Client: The target is the rhodanese domain of tRNA sulfurtransferase from Edwardsiella ictaluri: LAEGDVVLDIRAPDEQEAKPLQLADSEVICLPFYKLANAFGDLDQVRRYVLYCDRGVMSRLQALYLREQGYDNVRVYRP

The starting antibody Fv, numbered sequentially along its heavy (HC) and light (LC) chains, is: VH: EVKLVESGPELKKPGETVKISCKASGFTFTGYDINWVKQAPGKGLKWMGWIYAGLGIQTYADDFKGRFAFSLETSASTAYLQINNLKNEDTATYFCARINVNDQSFAYWGQGTTLTVSS VL: DIVMTQAPATLSVTPGDRVSLSCRASQSIGKYLYWYQQKSHESPRLLLKYASKLESGIPSRFSGSGSGSDFTLTINSVEPEDVGMYYCQNYRFDRYTFGGGTKLEIK

Folding the sequences together gives this model.
């Protein structure tokens, strides 16, 4: 994680509430994976977004999809 | 550019049903939750819940589990609030609202639909 | 359920006064606290986000402070156009809770 990166917690809301993501120095936005394709473009595009899920599989798939759509401001969270 | 336009005022009697619409424009409808908020006359705002326009997934606040139902007409970019078996305490203005995805605030509101329920 | 409690219920002031509106959460909510203004016969308008961040286009006389469970909205010098209702609101995990509101009126 670089300074100024925004973590997108792409888990479903029930998963987010059951196991809250606790990152001391990072901004976290909850945006479930099924909303990404239609909402990502409305995020502030001068910022970089790091996708989080429990196992990283969904994050990698979603990051690849967004990059294919032309977004270069997306990364996958790596603990 | 983001707009939420609600249906007009309703006058109803106890026991009847009402269906309030919220037509969205200026954004990809299927990407967002449409939230509903109740405001009784002279009272504060009460969040009722949301429906996700992409899949129809719904969440209701505890006080609104029962006679209240959210629905969608996706081809018309429209969300609906239906209230069954109307009671006098349902008299209120009902707002639809959408978040700003960047900060999760209720940045976009409909103009409100006034419902009056009286005998 | 989180309960948001606002005080006072009504605040009667003179233009130019510095005023503070209180909002208390029933449990810690960090900085997930938003402030809205609602003028008569209008939809609510966002004033502050994340407890203290001023929304674009909102006059700098509005400010917010607090974290955890105790929050304050301050209007440094009240203007006549500030008359209306003020609501605090908590958001977490796509669920929302409003406080009961504070009515601001001019004497």
């Amino acid at each position: 994680l670089a300074e100024g990166d925004v973590v997108l917690d792409i888990r479903a809301p029930d998963e987010q509430e059951a196991k809250p993501l606790q990152l001391a120095d990072s901004e976290v936005i909850c945006l479930p994976f099924y909303k990404l394709a239609n909402a990502f473009g409305d995020l502030d595009q001068v910022r970089r977004y790091v996708l989080y899920c429990d196992r990283g599989v969904m994050s990698r798939l979603q990051a690849l999809y967004l990059r294919e759509q032309g977004y270069d401001n997306v990364r996958v969270y790596r603990p | 550019e983001v707009k939420l336009v609600e249906s007009g005022p309703e006058l109803k009697k106890p026991g009847e049903t009402v269906k309030i619409s919220c037509k969205a424009s200026g954004f990809t409808f299927t990407g967002y939750d449409i939230n509903w908020v109740k405001q009784a006359p002279g009272k504060g705002l009460k969040w009722m819940g949301w429906i996700y326009a992409g899949l129809g997934i719904q969440t209701y606040a505890d006080d609104f589990k029962g006679r209240f139902a959210f629905s969608l007409e996706t081809s018309a970019s429209t969300a609906y609030l239906q209230i069954n078996n109307l009671k006098n305490e349902d008299t209120a203005t009902y707002f639809c609202a959408r978040i700003n995805v960047n900060d999760q605030s209720f940045a976009y509101w409909g103009q409100g639909t006034t419902l009056t329920v009286s005998s | 359920d989180i309960v948001m409690t606002q005080a006072p219920a009504t605040l009667s002031v003179t233009p130019g006064d510095r005023v503070s509106l209180s909002c208390r959460a029933s449990q810690s909510i960090g900085k997930y606290l938003y402030w809205y203004q609602q003028k008569s016969h209008e939809s609510p308008r966002l004033l502050l986000k994340y407890a203290s961040k001023l929304e674009s286009g909102i006059p700098s006389r509005f400010s917010g402070s607090g974290s955890g469970s105790d929050f304050t909205l301050t209007i440094n010098s009240v203007e006549p156009e500030d008359v209306g209702m003020y609501y605090c609101q908590n958001y977490r995990f796509d669920r929302y809770t409003f406080g009961g509101g504070t009515k601001l009126e001019i004497k």

All structures and binding effects here are a prediction model's estimates, not measurements.

Which direction does affinity move with HC G31→S, HC Y52→L and LC Y91→E?

Consultant: Sharply downward, by prediction. In the parent sequence, HC Y52 in CDR-H2 lies against target Y34 and K35 and hydrogen-bonds to the Y34 backbone, while HC G31 and LC Y91 only graze the target. The variant has no reliable pose. Losing the Y52 ring and hydroxyl is a plausible cause, though the changes can't be separated.

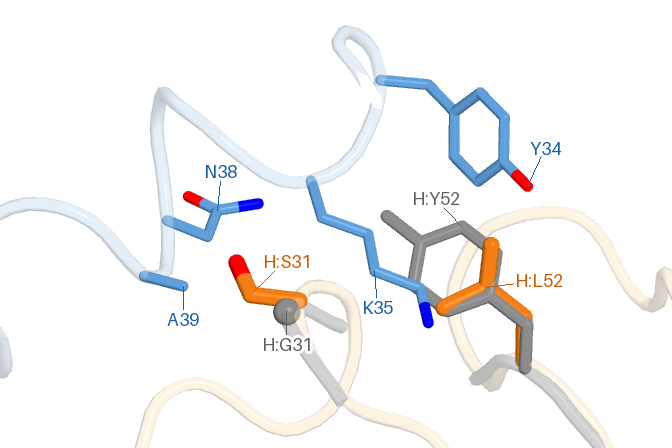
HC Y52→L and G31→S overlaid on the parent's pose near target Y34, K35, N38 and A39, with old side chains gray, new ones orange and target residues blue. Throughout, dashed lines are the polar contacts of just the one model drawn; the discussion ignores those that don't recur across predictions.

Client: Can you tell me whether HC Y52→W with LC F93→N damages the interface?

Consultant: Yes, predicted binding suffers badly, and the model can't place the antibody with confidence. Tryptophan is aromatic but bulkier and lacks the hydroxyl. LC F93 in CDR-L3 covers target Q16, E17 and P20, which a small, polar asparagine would probably do poorly.

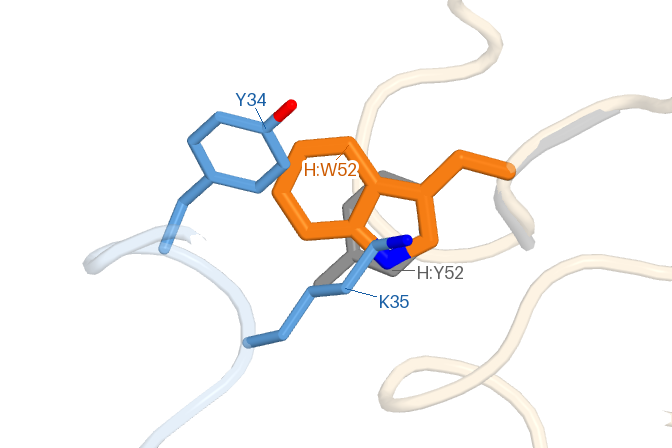
HC Y52→W overlaid on the parent's pose beside target Y34 and K35.

Client: Is HC G31→Y with HC Y52→Q bad news for binding?

Consultant: Yes, binding is predicted to weaken, with no dependable pose. Glutamine can hydrogen-bond but offers target Y34 and K35 no flat ring. Tyrosine at HC 31 also adds bulk where glycine just brushes target K35, N38 and A39.

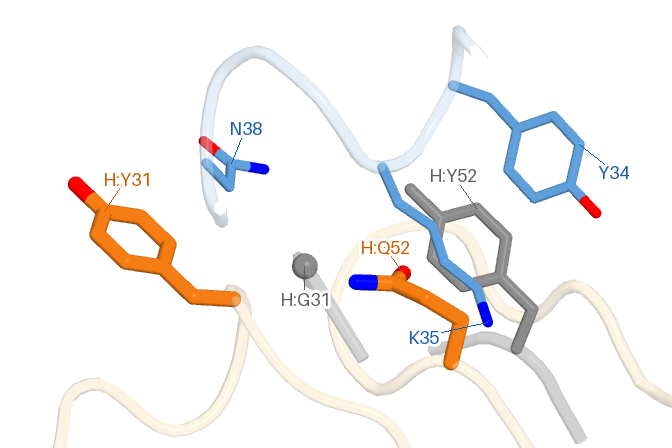
HC G31→Y and Y52→Q near target Y34, K35 and N38.

Client: Do HC D33→N and HC L55→E make this a weaker binder?

Consultant: Yes, weaker in the model, and the pose is uncertain. HC D33 in CDR-H1 forms a salt bridge with target K35, which neutral asparagine cannot do. HC L55 rests on target Y34, where glutamate puts a charge beside a ring. Either could contribute.

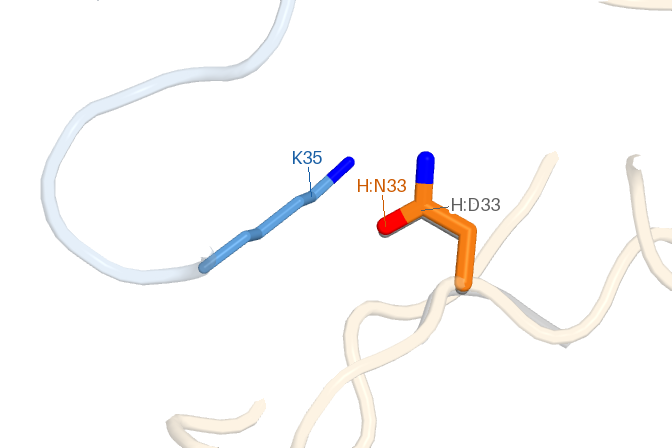
HC D33→N beside target K35.

Client: How does binding shift, if at all, with HC Y52→K alone?

Consultant: It shifts far downward in the prediction, and no convincing pose remains. This isolates HC Y52 as a sensitive position. Lysine presumably can't reproduce the ring's fit against target Y34, and it brings a positive charge toward target K35.

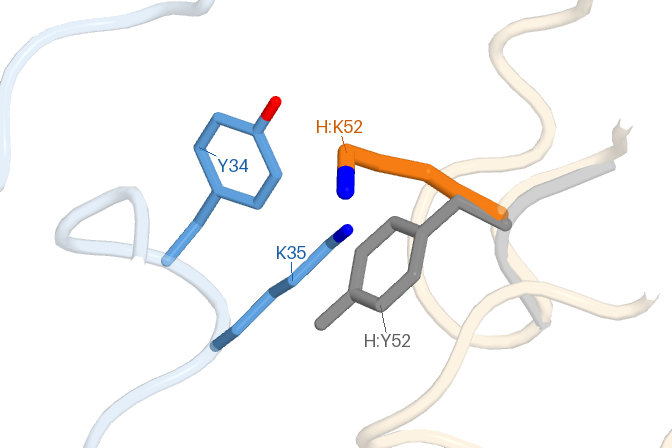
HC Y52→K overlaid on the parent's pose beside target Y34 and K35.

Client: If HC D33→P were built, would it beat the parent sequence?

Consultant: Probably not; it is predicted to fall short, with no settled pose. Proline gives up the charge that pairs with target K35, and it may also distort the CDR-H1 backbone.

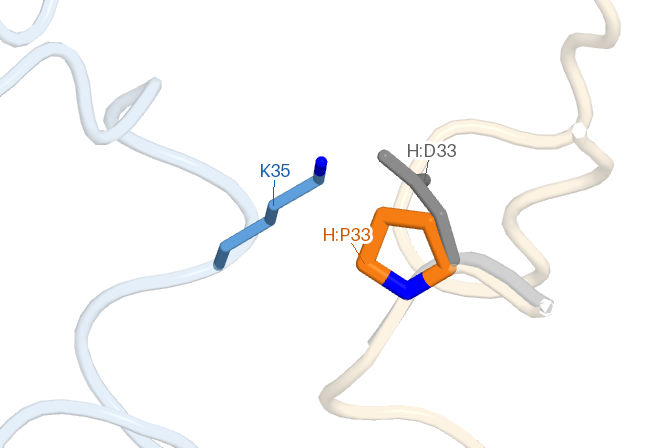
HC D33→P overlaid on the parent's pose beside target K35.

Client: Which way does affinity go with HC N102→L and HC Q104→F?

Consultant: Steeply downward, the model says, and it finds no trustworthy pose. HC N102 in CDR-H3 hydrogen-bonds to the backbone of target D42 and D44 and nestles against L43 and D44. A leucine side chain can't make those bonds. HC Q104 only skims target I29 and C30, where phenylalanine might be crowded.

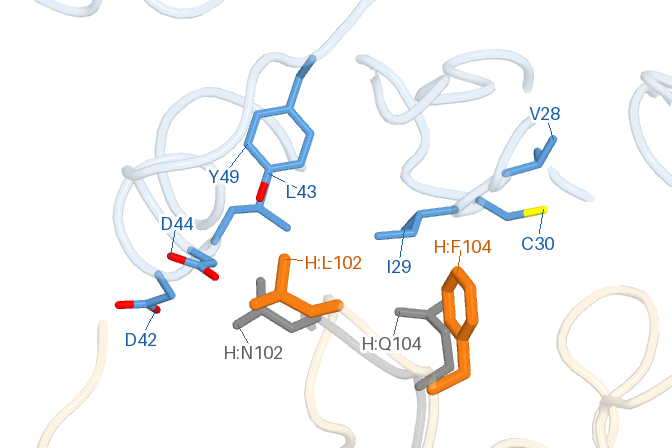
HC N102→L and Q104→F overlaid on the parent's pose near target I29, C30, D42, L43 and D44.

Client: Do HC V101→L and LC D94→M damage the interface?

Consultant: No, they are predicted to benefit binding, and both enter the parent sequence. LC D94 touches only target P13, whereas methionine also reaches C30 and P32, a nonpolar patch that seems to suit a flexible, greasy side chain. At HC 101, valine's contacts with target L31, D42 and L43 give way to leucine's with A39, and HC T28 leaves target N38. Neither change can be credited alone.

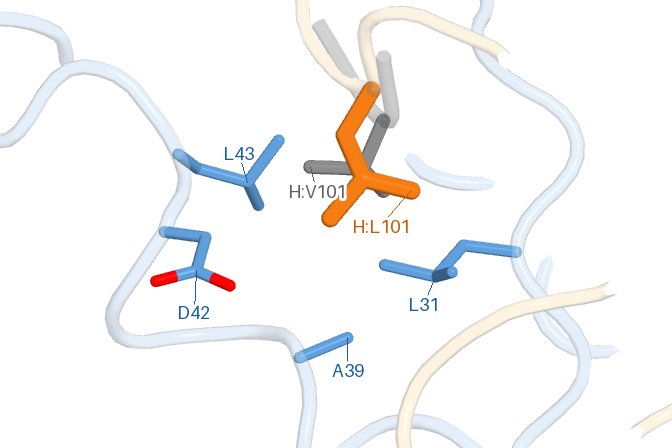
HC V101→L among target L31, A39, D42 and L43.

Client: Would HC T30→A, HC Y32→R and HC D33→E together be bad news?

Consultant: Yes, predicted binding falls. The backbone hydrogen bond from HC 30 to target N38 disappears. Arginine at HC 32 replaces tyrosine's hydrogen bond to target D42 with a salt bridge, and HC E33 keeps the bridge to target K35 while packing against it. More charge pairs evidently don't guarantee a better interface.

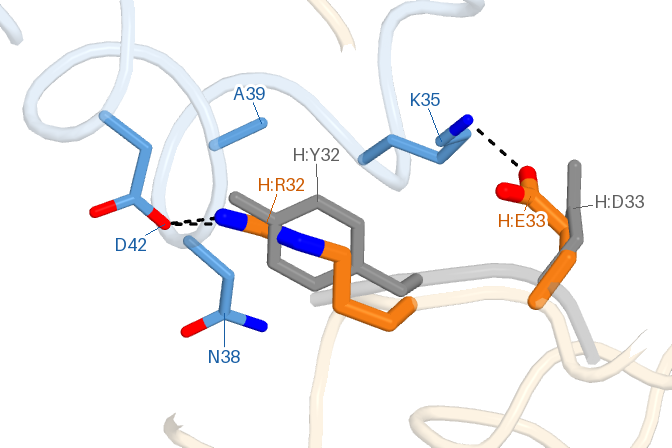
HC Y32→R and D33→E near target K35, N38, A39 and D42.

Client: Does HC D33→I make it a weaker binder?

Consultant: Yes, much weaker by prediction, with no credible pose. Isoleucine leaves target K35 without its acidic partner, as asparagine and proline do, which suggests the charge matters here.

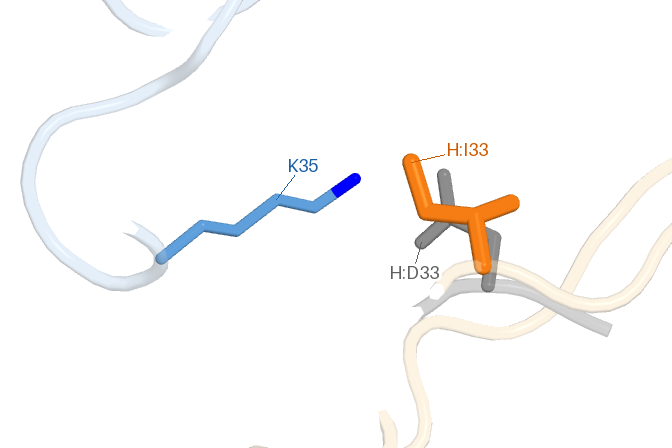
HC D33→I overlaid on the parent's pose beside target K35.

Client: How does binding shift with HC Y52→F, HC N102→A and LC Y32→G?

Consultant: Modelled binding drops a long way, and the pose is unresolved. Phenylalanine lacks the hydroxyl for bonding to the target Y34 backbone, and alanine lacks the amide for the target D44 backbone. Glycine removes a ring lying loosely by target S26 and V28. With these combined, the hydroxyl's own worth stays unknown.

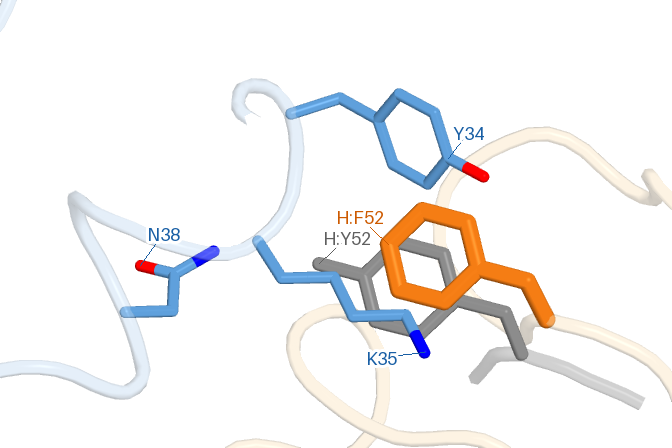
HC Y52→F near target Y34, K35 and N38.

Client: Would HC D33→E on its own beat the parent sequence?

Consultant: Most likely, yes; predicted binding improves, and it is carried forward. Glutamate keeps the salt bridge and adds packing against target K35, presumably through its extra methylene, although LC Y50 loses a hydrogen bond to target E27. The earlier setback with this glutamate therefore points to HC T30→A, HC Y32→R or the combination.

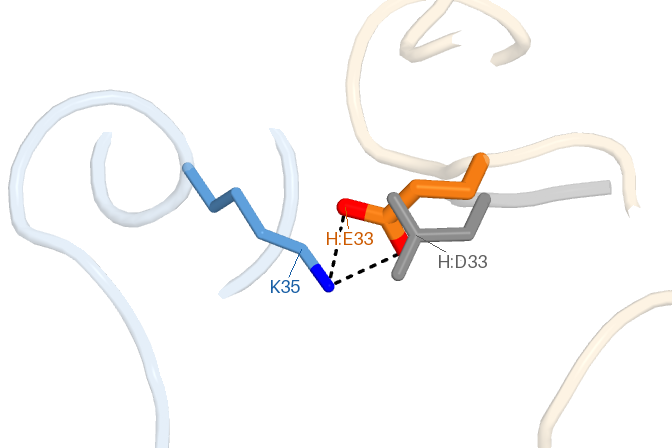
HC D33→E beside target K35.

Client: Where does affinity head with HC Y52→H, HC N102→L and LC Y91→L?

Consultant: Far downward in the model, with no firm pose. Histidine's smaller ring may not span target Y34 and K35, and leucine at HC 102 again forfeits bonds to the target D42 and D44 backbone. LC Y91 has only a glancing contact with target C30 to lose.

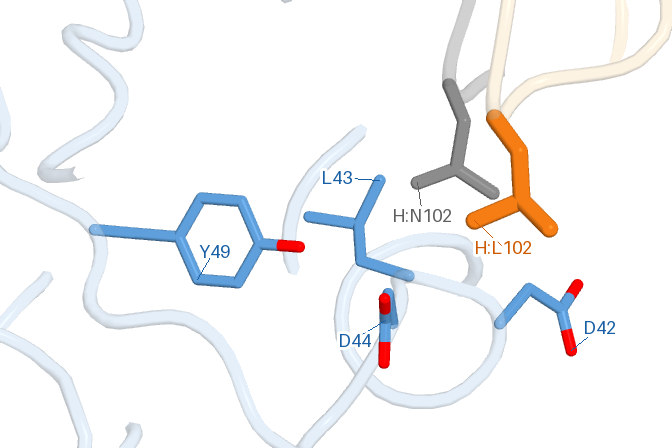
HC N102→L near target D42, L43, D44 and Y49.

Client: Is the interface damaged by HC G31→D, HC L55→N and LC Y91→P?

Consultant: No, binding is predicted to benefit, and all three join the parent sequence. HC D31 packs against target N38 and D42, despite sharing D42's negative charge. HC N55 has less contact with target Y34 than leucine does, and LC P91 has no lasting contact.

The surroundings shift too. HC Y52 moves its hydrogen bond from the target Y34 backbone to N38, which HC T30 releases. HC L101 gains target D42, and HC Q104 gains target I29. The benefit may come from this resettling, but no single change is isolated.

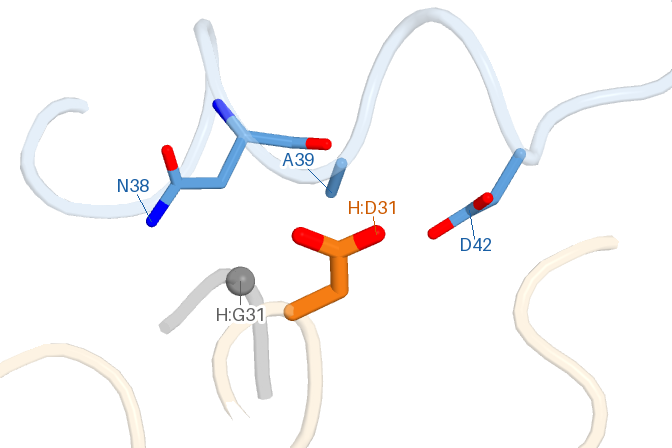
HC G31→D near target N38, A39 and D42.

Client: Is LC F93→M bad news for binding?

Consultant: Yes, the prediction is for weaker binding. Methionine touches the same target Q16, E17 and P20. Elsewhere, LC Y32 gains a hydrogen bond to the target S26 backbone and HC D31 loses contact with target D42. The contacts don't clearly explain the decline, but a rigid, flat ring may fit this surface better.

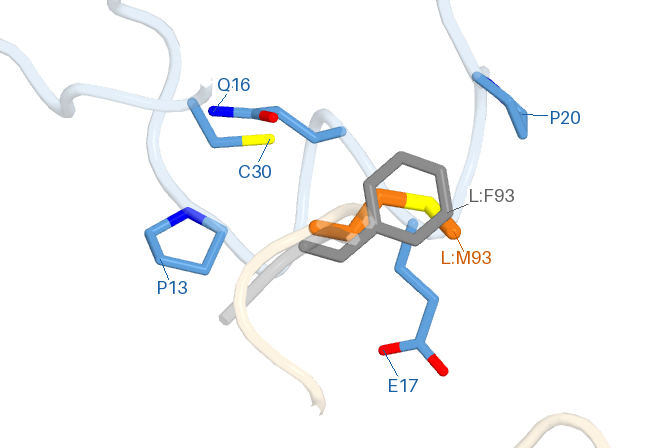
LC F93→M near target Q16, E17 and P20.

Client: Do LC Y50→D and LC F93→L weaken the binder?

Consultant: Yes, binding is expected to be weaker. In the current parent sequence, LC Y50 in CDR-L2 again hydrogen-bonds to target E27 and leans on it. Aspartate, shorter and of the same charge as E27, loses touch. LC L93 keeps phenylalanine's neighbors without offering a ring, and LC Y32 loses its bond to the target V28 backbone.

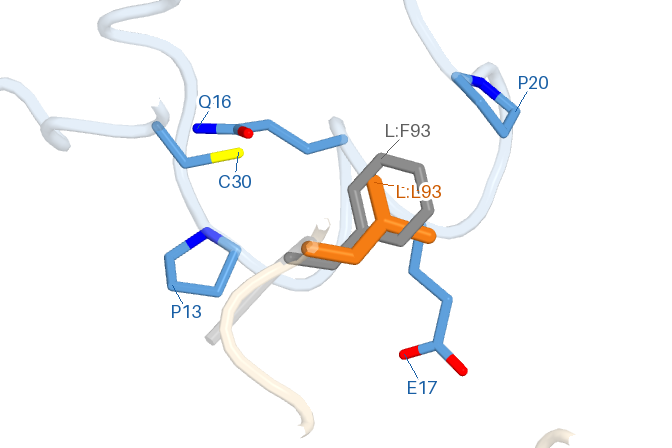
LC F93→L near target Q16, E17 and P20.

Client: What happens to binding with LC I29→V, LC Y32→K and LC M94→D?

Consultant: It shifts strongly downward in the prediction. LC 29 has no stable target contact either way, and LC K32 keeps the bond to the target V28 backbone. LC D94 gains a salt bridge with target K35 but gives up C30 and P32, while HC E33 stops packing against K35. I suspect the lost nonpolar contact outweighs the new charge pair, though the other changes may contribute.

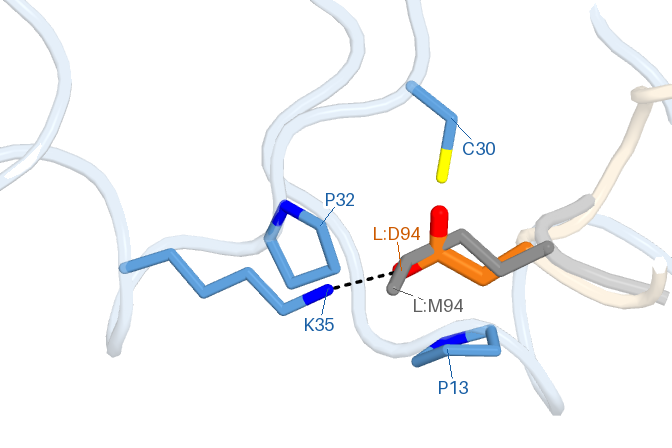
LC M94→D near target P13, C30, P32 and K35.

Client: Would a variant with HC D31→S, HC L101→V and LC Y32→K beat the parent sequence?

Consultant: Probably not; it falls short in the model. HC S31 keeps target N38 but loses D42, and HC V101 keeps target D42 and L43 but loses A39. LC K32 still bonds to the target V28 backbone. Thinner packing along the target's helix is a plausible cause, but the lysine can't be cleared.

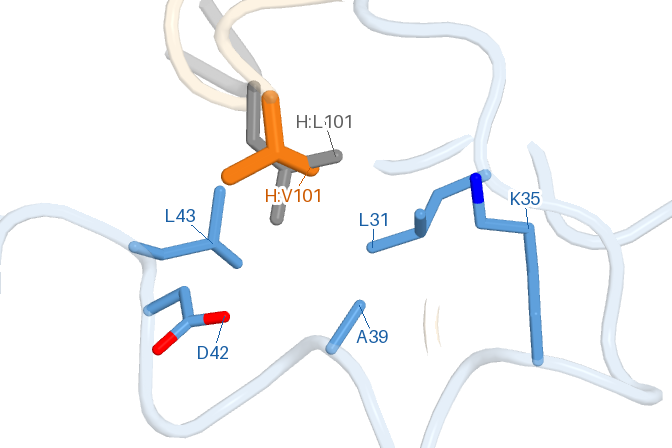
HC L101→V near target A39, D42 and L43.

Client: Which design is best overall?

Consultant: The one carrying HC G31→D, D33→E, L55→N and V101→L with LC Y91→P and D94→M. It has a confident modelled interface and is predicted to bind far better than the start: VH: EVKLVESGPELKKPGETVKISCKASGFTFTDYEINWVKQAPGKGLKWMGWIYAGNGIQTYADDFKGRFAFSLETSASTAYLQINNLKNEDTATYFCARINLNDQSFAYWGQGTTLTVSS VL: DIVMTQAPATLSVTPGDRVSLSCRASQSIGKYLYWYQQKSHESPRLLLKYASKLESGIPSRFSGSGSGSDFTLTINSVEPEDVGMYYCQNPRFMRYTFGGGTKLEIK

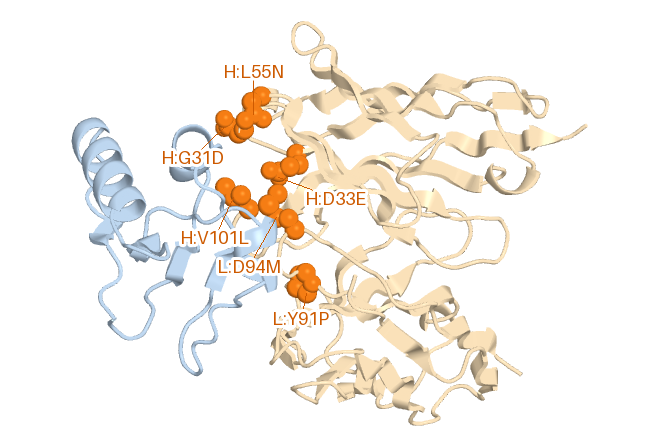
The final complex, with the target pale blue, the binder pale orange and side chains that differ from the start as orange spheres.

Client: So what does this target want from a binder?

Consultant: The predictions favor an acid at HC 33 for target K35, preferably glutamate, and tyrosine at HC 52 against target Y34, K35 and N38. At LC 93 they favor phenylalanine over target Q16, E17 and P20. Single changes support these choices.

Combined changes suggest methionine at LC 94 for target P13, C30 and P32, leucine at HC 101 for target A39, D42 and L43, and aspartate at HC 31 beside target N38 and D42. They also favor keeping the hydrogen-bonding side chains: HC Y32 to target D42, LC Y50 to target E27, and HC N102 and LC Y32 to the target backbone.

The predictions argue against neutralizing HC 33, replacing the rings at HC 52 or LC 93, making HC 102 nonpolar, or trading nonpolar packing for an extra salt bridge.